User: The target is a bacterial GNAT-family acetyltransferase.

Target sequence: MSSDSAIRLRPGRASDIDAVREIERVSADRFRGTPDAWIADDEPTAPQLLAERAAQGALIVACEADDAPVASIIFRPVEDGLYIEQVDVLPSHAGRRIGAALIDAVADAARARGASALTLSTFRDVPWNAPWYARLGFEVLDVLTPGLAAIRAAHEARGLDESRRVFMRRPVL

Starting antibody Fv: VH: QVQLVQSGAEVKKPGASVKVSCKASGYKFTSSNIVWVRQAPGQGLEWMGDLHNPNDKVFYSENFKGRVTMTRDTSTSTVYMELSSLRSEDTAVYYCARARLQDGTLTHWGQGTLVTVSS VL: DIQMTQSPSSLSASVGDRVTITCQASQDIVDELSWYQQKPGKAPKLLIYYAKLLEDGVPSRFSGSGSGQDYTLTISSLQPEDFATYYCLQTQSLPKTFGQGTKLEIK

Computed backbone of the complex, before any changes:
């Protein structure tokens, strides 16, 4: 199997949901043996939520030549931006810039919709989190807009330690 | 199958304490939160507090002013709610519920524990 | 704290009726709202989460709608087993807060 030539991005659809949930579950295994090991045991995104994102054009998958998904991204509008809710790449496909391509596809969607930025929240010090997004042009936000502050409040209500997390923004040009 | 099984009914006098247990099974105990909710006779549902398993933190309703303590025993997958300095208005059914981490919804509920406070 | 105002507090209806119950939040809760059904002597049961997503095993006659501060539970054709008390819950922020409940009685 060629590592360079087989991956293409496409809109996700209802038939992808099981594969996307498996990608989420397997990629979360990276957290085992860290202080955030509970993430590895968390349930994947609910099937009905993934179906809603797919219907809204807000699920993008990266696929091999046989159309098998190996990575996924979901997003939603928040204020004048697109908020990235989840991006995952199978460990077997890590290190091939597939995640970066998915984020760029969301930037394309933002331009088409008239959104001005991409936003997200992530762990500040986990190497495959904020440091990785920083290399992709995201900057940490010191002040949150009301929409992002609401997301932070919901995370706190669910038990996330927001003192270890940051919100980040990348303008869409 | 997800189950939450609570300890049995209790009758207490004013000024006493009660400790209700909630044993979880059928899921990984530490991958969900536990929420305590009470319901006085003929009344609505009242949130008492959250036990957040990922960070082992507890958040209490201000309505109880430090009278409630929630603890867990991960080796037995059991959560405890202790309410002290009982008053007659604490007569209620006490429920534990599993809260989904993704959205905080109360997906599974214990059968409830009636606590009656009478002189 | 986010206050949840549920209405009506009670209503009477007949089998086959369409029933609508509303919850209003004191601030935007961004669809972080769930609906529960409680029958006498029983624990509540989850019906709807994220304002509009139907929990597995819940009949399709139940639906949720709304956004921002205003949310609605609808039962499209009331069945005998639907006579119960209904509660909304906001989970946008702590403290979590329930609506006061709506008792649905047979006419």
């Amino acid at each position: 199997m060629s590592s360079d030539s087989a991956i293409r991005l496409r809109p996700g659809r209802a038939s992808d949901i099981d594969a996307v949930r498996e990608i989420e579950r397997v990629s979360a295994d990276r957290f085992r043996g860290t202080p955030d090991a509970w993430i590895a045991d968390d349930e994947p995104t609910a099937p009905q939520l993934l179906a809603e994102r797919a219907a809204q054009g807000a699920l993008i998958v990266a696929c091999e030549a046989d159309d098998a998904p190996v990575a996924s991204i979901i997003f939603r509008p928040v204020e004048d931006g697109l908020y990235i809710e989840q991006v995952d790449v199978l460990p077997s496909h890590a290190g091939r810039r597939i995640g970066a391509a998915l984020i760029d596809a969301v930037a394309d969607a933002a331009r088409a919709r008239g959104a001005s930025a991409l936003t997200l929240s992530t762990f500040r010090d986990v190497p495959w989190n904020a440091p990785w997004y920083a290399r992709l042009g995201f900057e940490v936000l010191d002040v949150l807009t009301p929409g992002l502050a609401a997301i932070r409040a919901a995370h706190e209500a669910r038990g996330l330690d927001e003192s270890r997390r940051v919100f980040m923004r990348r303008p869409v040009l | 199958q997800v189950q939450l099984v609570q300890s049995g009914a209790e009758v207490k006098k004013p000024g006493a304490s009660v400790k209700v247990s909630c044993k979880a099974s059928g899921y990984k105990f530490t991958s969900s939160n536990i929420v305590w909710v009470r319901q006085a006779p003929g009344q609505g549902l009242e949130w008492m507090g959250d036990l957040h398993n990922p960070n082992d933190k507890v958040f209490y309703s201000e309505n109880f002013k430090g009278r409630v303590t929630m603890t867990r025993d991960t080796s037995t997958s059991t959560v405890y709610m202790e309410l002290s300095s009982l008053r007659s208005e604490d007569t209620a059914v006490y429920y534990c519920a599993r809260a989904r981490l993704q959205d905080g919804t109360l997906t599974h509920w214990g059968q409830g524990t009636l606590v009656t406070v009478s002189s | 704290d986010i206050q949840m105002t549920q209405s009506p507090s009670s209503l009477s209806a007949s089998v086959g009726d369409r029933v609508t119950i509303t919850c209003q939040a004191s601030q935007d809760i961004v669809d972080e709202l769930s609906w529960y059904q409680q029958k006498p002597g029983k624990a509540p049961k989850l019906l709807i989460y994220y304002a509009k997503l139907l929990e597995d095993g819940v009949p399709s006659r139940f639906s949720g709608s709304g956004s921002g501060q205003d949310y609605t539970l609808t039962i499209s054709s009331l069945q005998p087993e639907d006579f119960a008390t209904y509660y909304c819950l906001q989970t946008q922020s702590l403290p979590k807060t329930f609506g006061q409940g709506t008792k649905l009685e047979i006419k």

Expert: Every structure and binding outcome here is computed, and none comes from experiment.

User: I number each chain sequentially, marking heavy and light residues H: and L: and leaving target residues unprefixed. The first trial is H:Leu101Ile/L:Lys52Asn. The leucine rests on Trp38, and the lysine forms a salt bridge with Glu52. What happens?

Expert: The pair is predicted to be very harmful. No reliable binding pose emerges, so neither the lost charge nor the altered branching can be singled out.

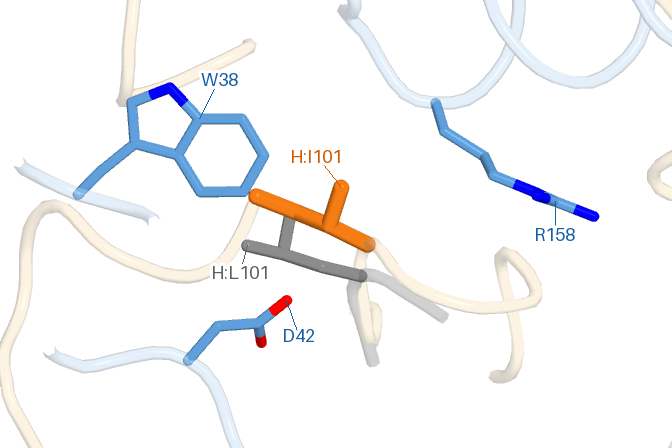
H:Leu101Ile near target Trp38 and Asp42, with the old side chain gray, the new one orange and target residues blue. Only one of the repeated predictions is pictured each time, with dashes for its possible hydrogen bonds; the text counts only contacts that most of the models share.

User: What about L:Gln92Leu? The glutamine lies against Ala150 and hydrogen-bonds to its backbone, while its own backbone bonds to Ala154's.

Expert: The calculation strongly disfavors it, and the pose is again uncertain. Leucine's side chain cannot hydrogen-bond, so the link to Ala150 may be important.

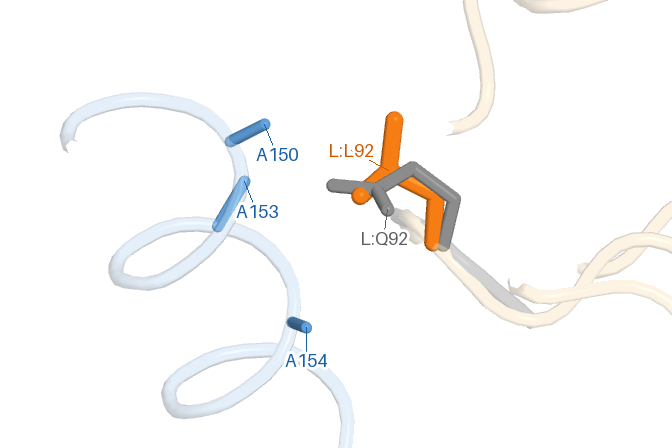
L:Gln92Leu near Ala150 and Ala154.

User: And H:Gln102Lys? This glutamine hydrogen-bonds to the backbones of Glu43 and Pro44, and through its own backbone to Arg158.

Expert: It is expected to enhance affinity greatly and becomes the incumbent. Lysine keeps the Glu43 and Arg158 bonds, and its positive charge probably suits the acidic loop containing Asp42 and Glu43.

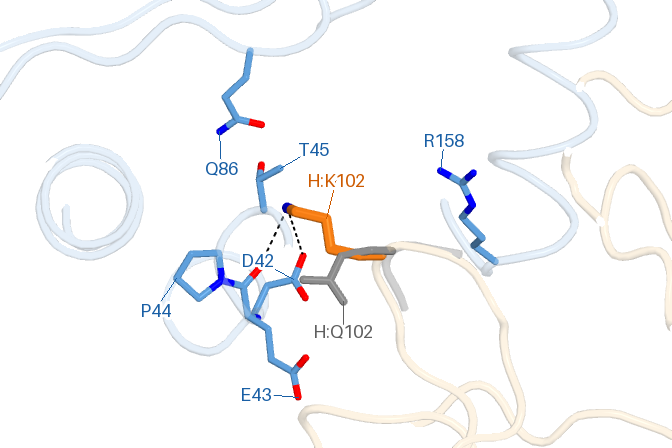
H:Gln102Lys near Asp42, Glu43 and Arg158.

User: Next is H:Ser31Val/L:Val30Tyr. The serine grazes Asp41, and the valine brushes Arg76 and Ala150.

Expert: Together they are predicted to be beneficial, and both join the incumbent. H:Val31 sits against Trp38 and Asp41, and L:Tyr30 against Ala150, while H:Lys102 reaches Thr45 and L:Leu53 reaches Glu52. Closer packing is a plausible reason, though either swap could supply the gain.

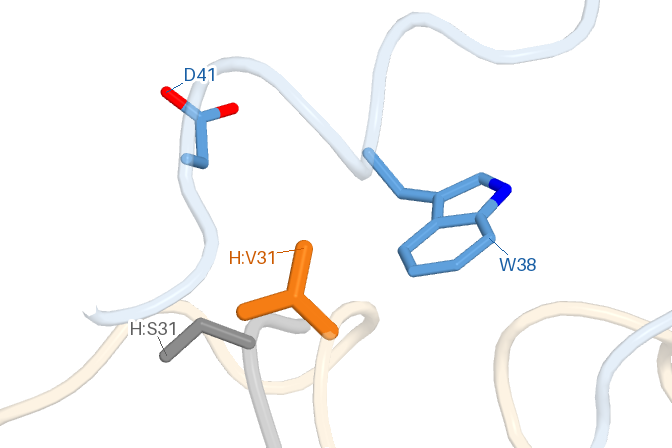
H:Ser31Val near Trp38 and Asp41.

User: How does H:Val31His/L:Lys96Phe fare? The valine touches Trp38 and Asp41, and the lysine only skims Ala157.

Expert: This is expected to hurt badly. Histidine bonds to Asp41's backbone but leaves Trp38, phenylalanine meets Ala157, and H:Leu101 loses Asp42. Uncovering the tryptophan may contribute, but the swaps are not separated.

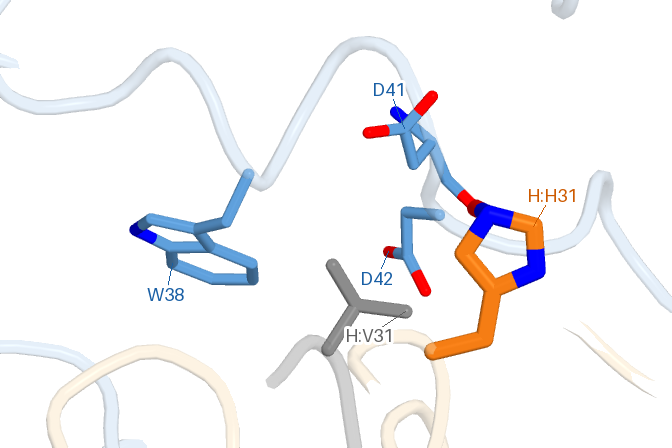
H:Val31His near Trp38 and Asp41.

User: What of H:Gly104Glu, where glycine makes slight contact with Arg158?

Expert: It is predicted to be deleterious. Glutamate lies against Arg158 without forming a salt bridge, and H:Val31 loses Trp38. The added side chain may nudge the binder out of position.

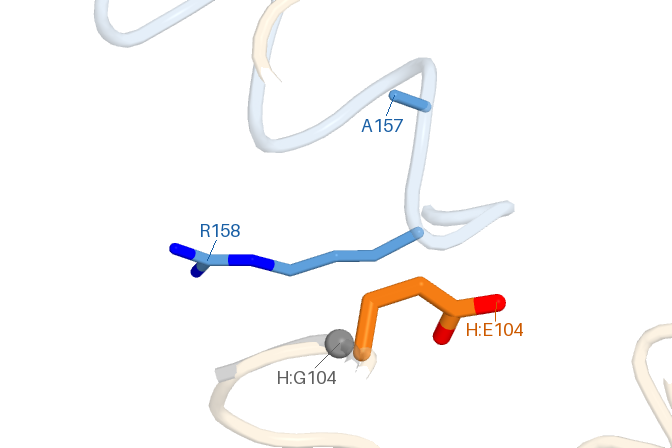
H:Gly104Glu near Ala157 and Arg158.

User: And H:Leu101Arg? The leucine contacts Trp38 and Asp42.

Expert: The swap is predicted to be neutral, so the incumbent stays. Arginine keeps both contacts and forms a salt bridge with Asp42, but H:Lys102 loses its own bridge to that residue and its contact with Thr45. One charge seems merely to replace another.

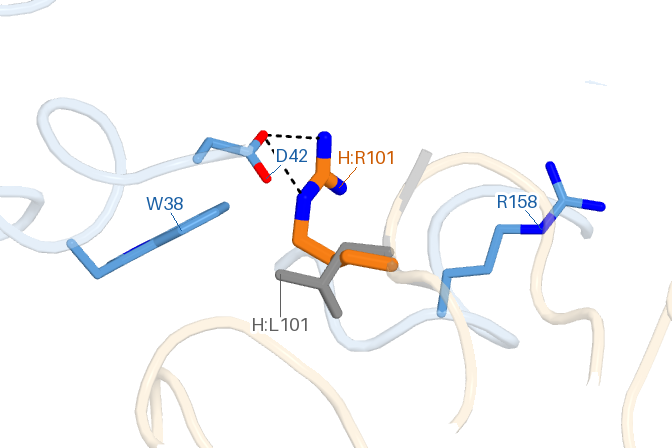
H:Leu101Arg near Trp38 and Asp42.

User: Does L:Ser93Asp change anything? The serine brushes Ala153 and Ala157.

Expert: It is predicted to be harmless, though not adopted. Aspartate is just as loosely engaged, and these alanines offer its charge no partner.

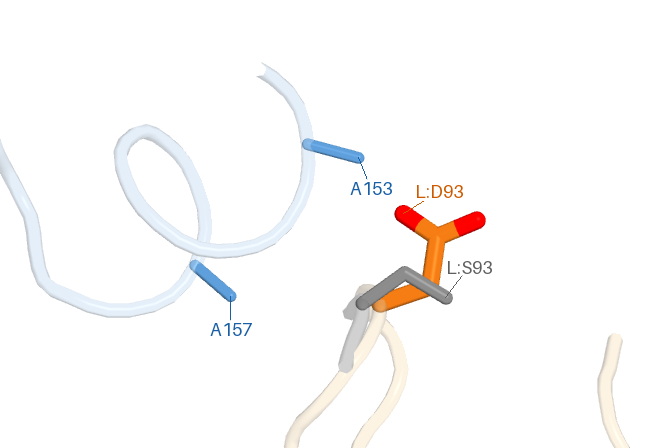
L:Ser93Asp near Ala153 and Ala157.

User: Consider L:Tyr49Gln/L:Asp56Gln. The framework tyrosine touches Ala46 and hydrogen-bonds to Gln48, which the aspartate grazes.

Expert: The calculation shows no real preference, leaving the incumbent in place. Both glutamines make only faint contact, and H:Leu101 loses Asp42. A new salt bridge between H:Arg100 and Glu43 may compensate.

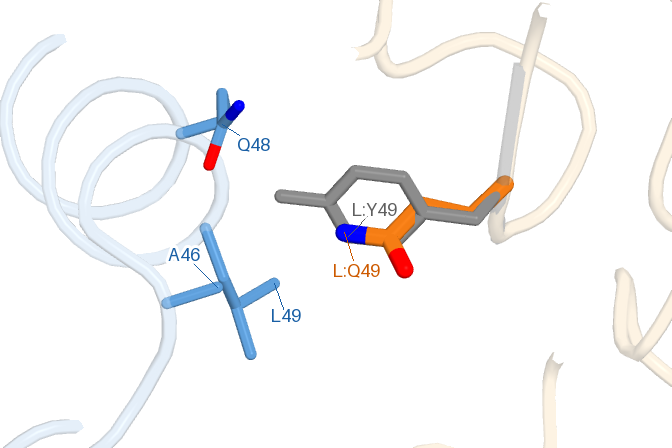
L:Tyr49Gln near Ala46 and Gln48.

User: What about H:Lys102Trp/L:Glu55Thr? The lysine pairs with Asp42, lies along Pro44 and Thr45, and bonds through its backbone to Arg158. The glutamate skims Gln48.

Expert: They are expected to reduce affinity sharply. Tryptophan keeps the Arg158 bond but shifts to Ala46 and Leu49, and threonine has no lasting contact. Abandoning the acidic loop is the likelier cause, although L:Leu53 also loses Glu52.

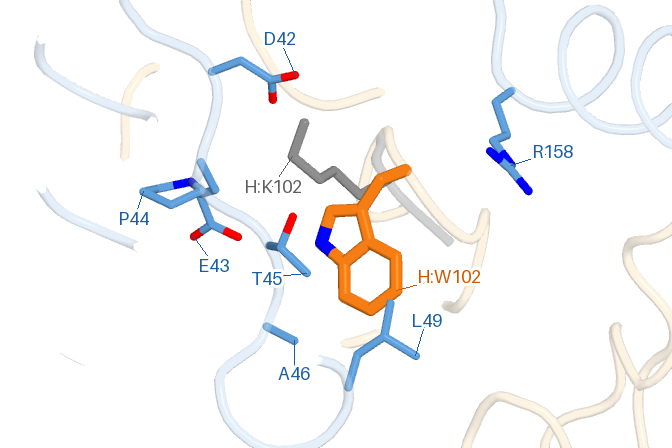
H:Lys102Trp near Asp42, Ala46 and Leu49.

User: And L:Ser93Thr, at the serine that brushes Ala153 and Ala157?

Expert: This is predicted to be neutral and is not kept. Threonine touches them just as lightly, suggesting a tolerant position at the interface's edge.

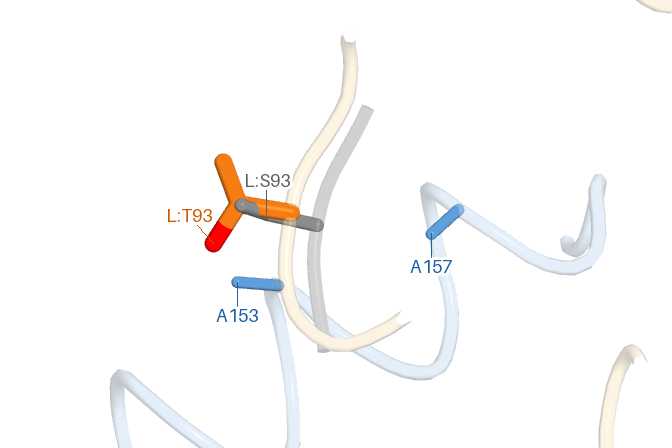
L:Ser93Thr near Ala153 and Ala157.

User: How about H:Lys102Tyr/L:Lys96Ser? The heavy-chain lysine engages Asp42, Pro44, Thr45 and Arg158, and the light-chain one grazes Ala157.

Expert: The pair is heavily disfavored by the calculation. Tyrosine touches only Leu49, and serine finds no stable partner. New contacts from H:His52 and H:Leu101 around Arg158 evidently fall short. As with tryptophan, leaving the acidic loop probably costs affinity in the model, though neither aromatic is tested alone.

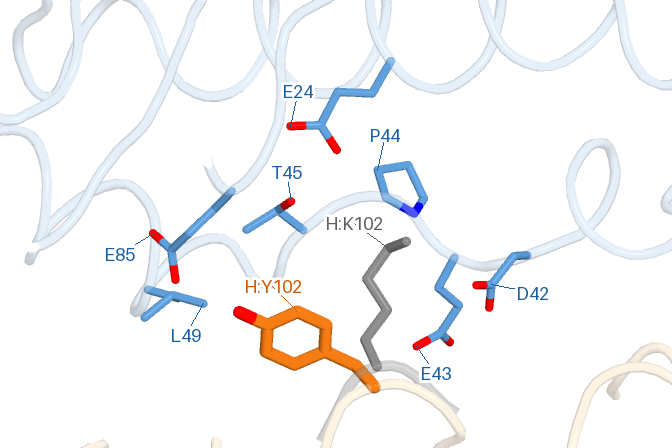
H:Lys102Tyr near Asp42, Pro44 and Leu49.

User: Next comes H:His52Phe/L:Lys52His. The histidine rests on Gly159, and the lysine forms a salt bridge with Glu52.

Expert: These swaps are expected to help, and both enter the incumbent. Phenylalanine spreads across Ala157, Arg158 and Gly159. The new histidine touches and hydrogen-bonds to Glu52, which L:Leu53 releases. Broader nonpolar coverage may explain the gain, but the credit cannot be divided.

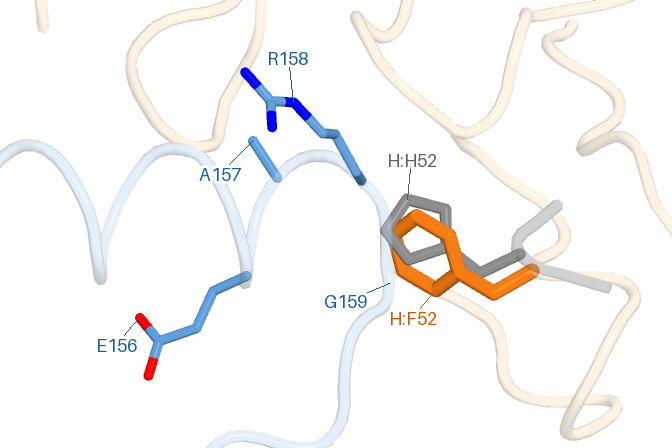
H:His52Phe near Ala157, Arg158 and Gly159.

User: What does H:Lys102Arg/L:His52Arg do? The lysine holds Asp42, Pro44, Thr45 and Arg158, and the histidine bonds to Glu52.

Expert: The pair is predicted to be harmless, without displacing the incumbent. H:Arg102 trades the Asp42 bridge for one with Glu24 and bonds to Gln86 and Glu43's backbone. L:Arg52 pairs with Glu52 but approaches the like-charged Arg53. Gains and costs may cancel.

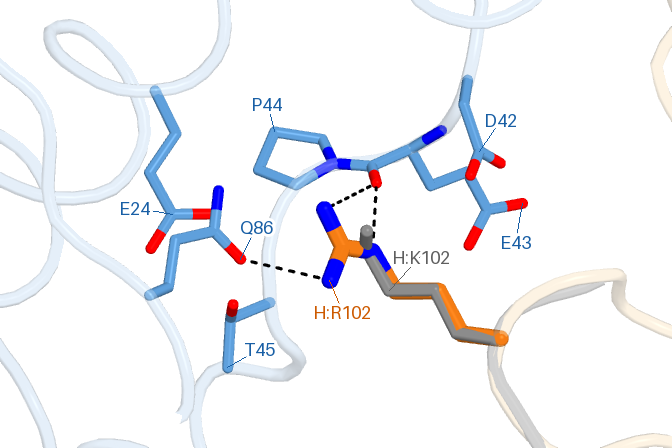
H:Lys102Arg near Glu24, Asp42 and Gln86.

User: And L:Glu32Leu/L:Leu94Thr? The glutamate touches Ala154 and forms a salt bridge with Arg158, while the leucine rests on Ala157.

Expert: That combination is predicted to be harmful. Both replacements only graze their alanines, the bridge disappears, and L:Gln92 loses its packing with Ala150 and its bond to Ala154. The light chain's hold on this helix apparently loosens.

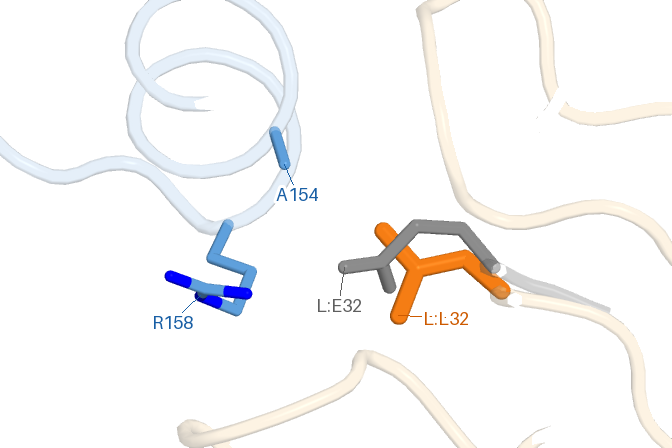
L:Glu32Leu near Ala154 and Arg158.

User: What about H:Asn33Tyr/L:Leu53Glu? The asparagine bonds to Arg158's backbone, and the leucine contacts Gln48 and Leu49.

Expert: A large loss of affinity is expected. Tyrosine bonds to Ala157's backbone and leans on Arg158, but H:Phe52 loses both residues and H:Asn55 loses its bond to Gly159. Glutamate leaves Leu49 and sits near the like-charged Glu52. Crowding, repulsion or both could be responsible.

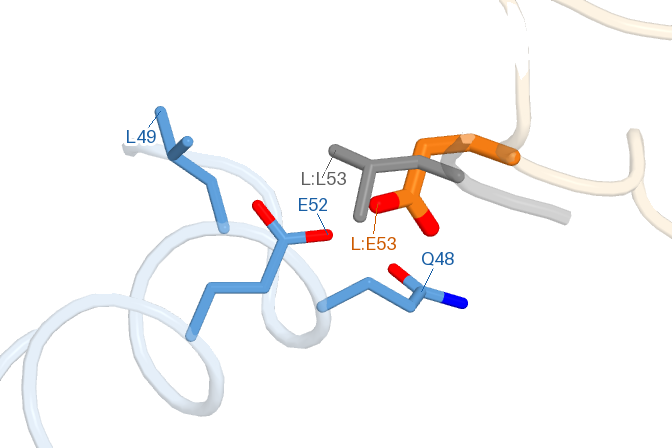
L:Leu53Glu near Gln48, Leu49 and Glu52.

User: Which design is best overall?

Expert: The incumbent carrying H:Ser31Val/H:His52Phe/H:Gln102Lys/L:Val30Tyr/L:Lys52His is strongly favored over the start by the calculation, and its interface is modelled with confidence.

Final sequences: VH: QVQLVQSGAEVKKPGASVKVSCKASGYKFTVSNIVWVRQAPGQGLEWMGDLFNPNDKVFYSENFKGRVTMTRDTSTSTVYMELSSLRSEDTAVYYCARARLKDGTLTHWGQGTLVTVSS VL: DIQMTQSPSSLSASVGDRVTITCQASQDIYDELSWYQQKPGKAPKLLIYYAHLLEDGVPSRFSGSGSGQDYTLTISSLQPEDFATYYCLQTQSLPKTFGQGTKLEIK

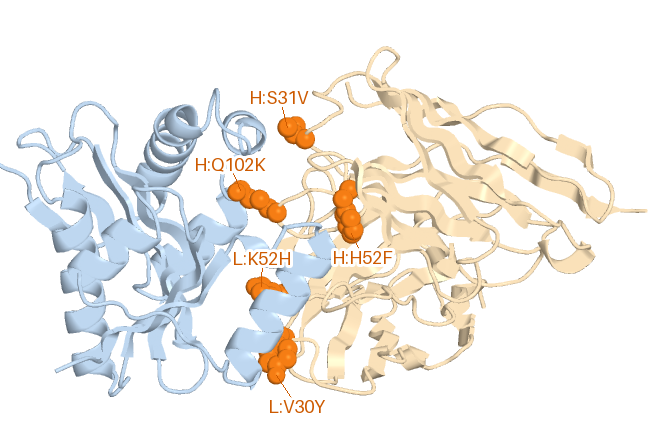
The whole final complex, with the target pale blue, the binder pale orange and side chains that differ from the start as orange spheres.

User: What does this target want from a binder?

Expert: The predictions most clearly favor a long, positive side chain at H:102, facing the loop from Asp42 to Thr45. Nearby, they favor nonpolar cover for Trp38 from H:Val31, H:Pro54 and H:Leu101, with H:Lys28 pairing with Asp41.

From Ala150 to Gly159, they favor packing by L:Tyr30, L:Leu94 and H:Phe52, hydrogen bonds to the target's backbone from L:Gln92, H:Asn33 and H:Asn55, and an acidic L:Glu32 opposite Arg158. Around Gln48 to Glu52, they favor a nonpolar L:Leu53 and a hydrogen-bond donor at L:52. Several of these preferences rest on paired swaps or on contacts alone.

They disfavor leucine at L:92 and glutamate at H:104. Less certainly, they argue against aromatics at H:102, bulky rings at H:31 or H:33, and negative charge beside Glu52.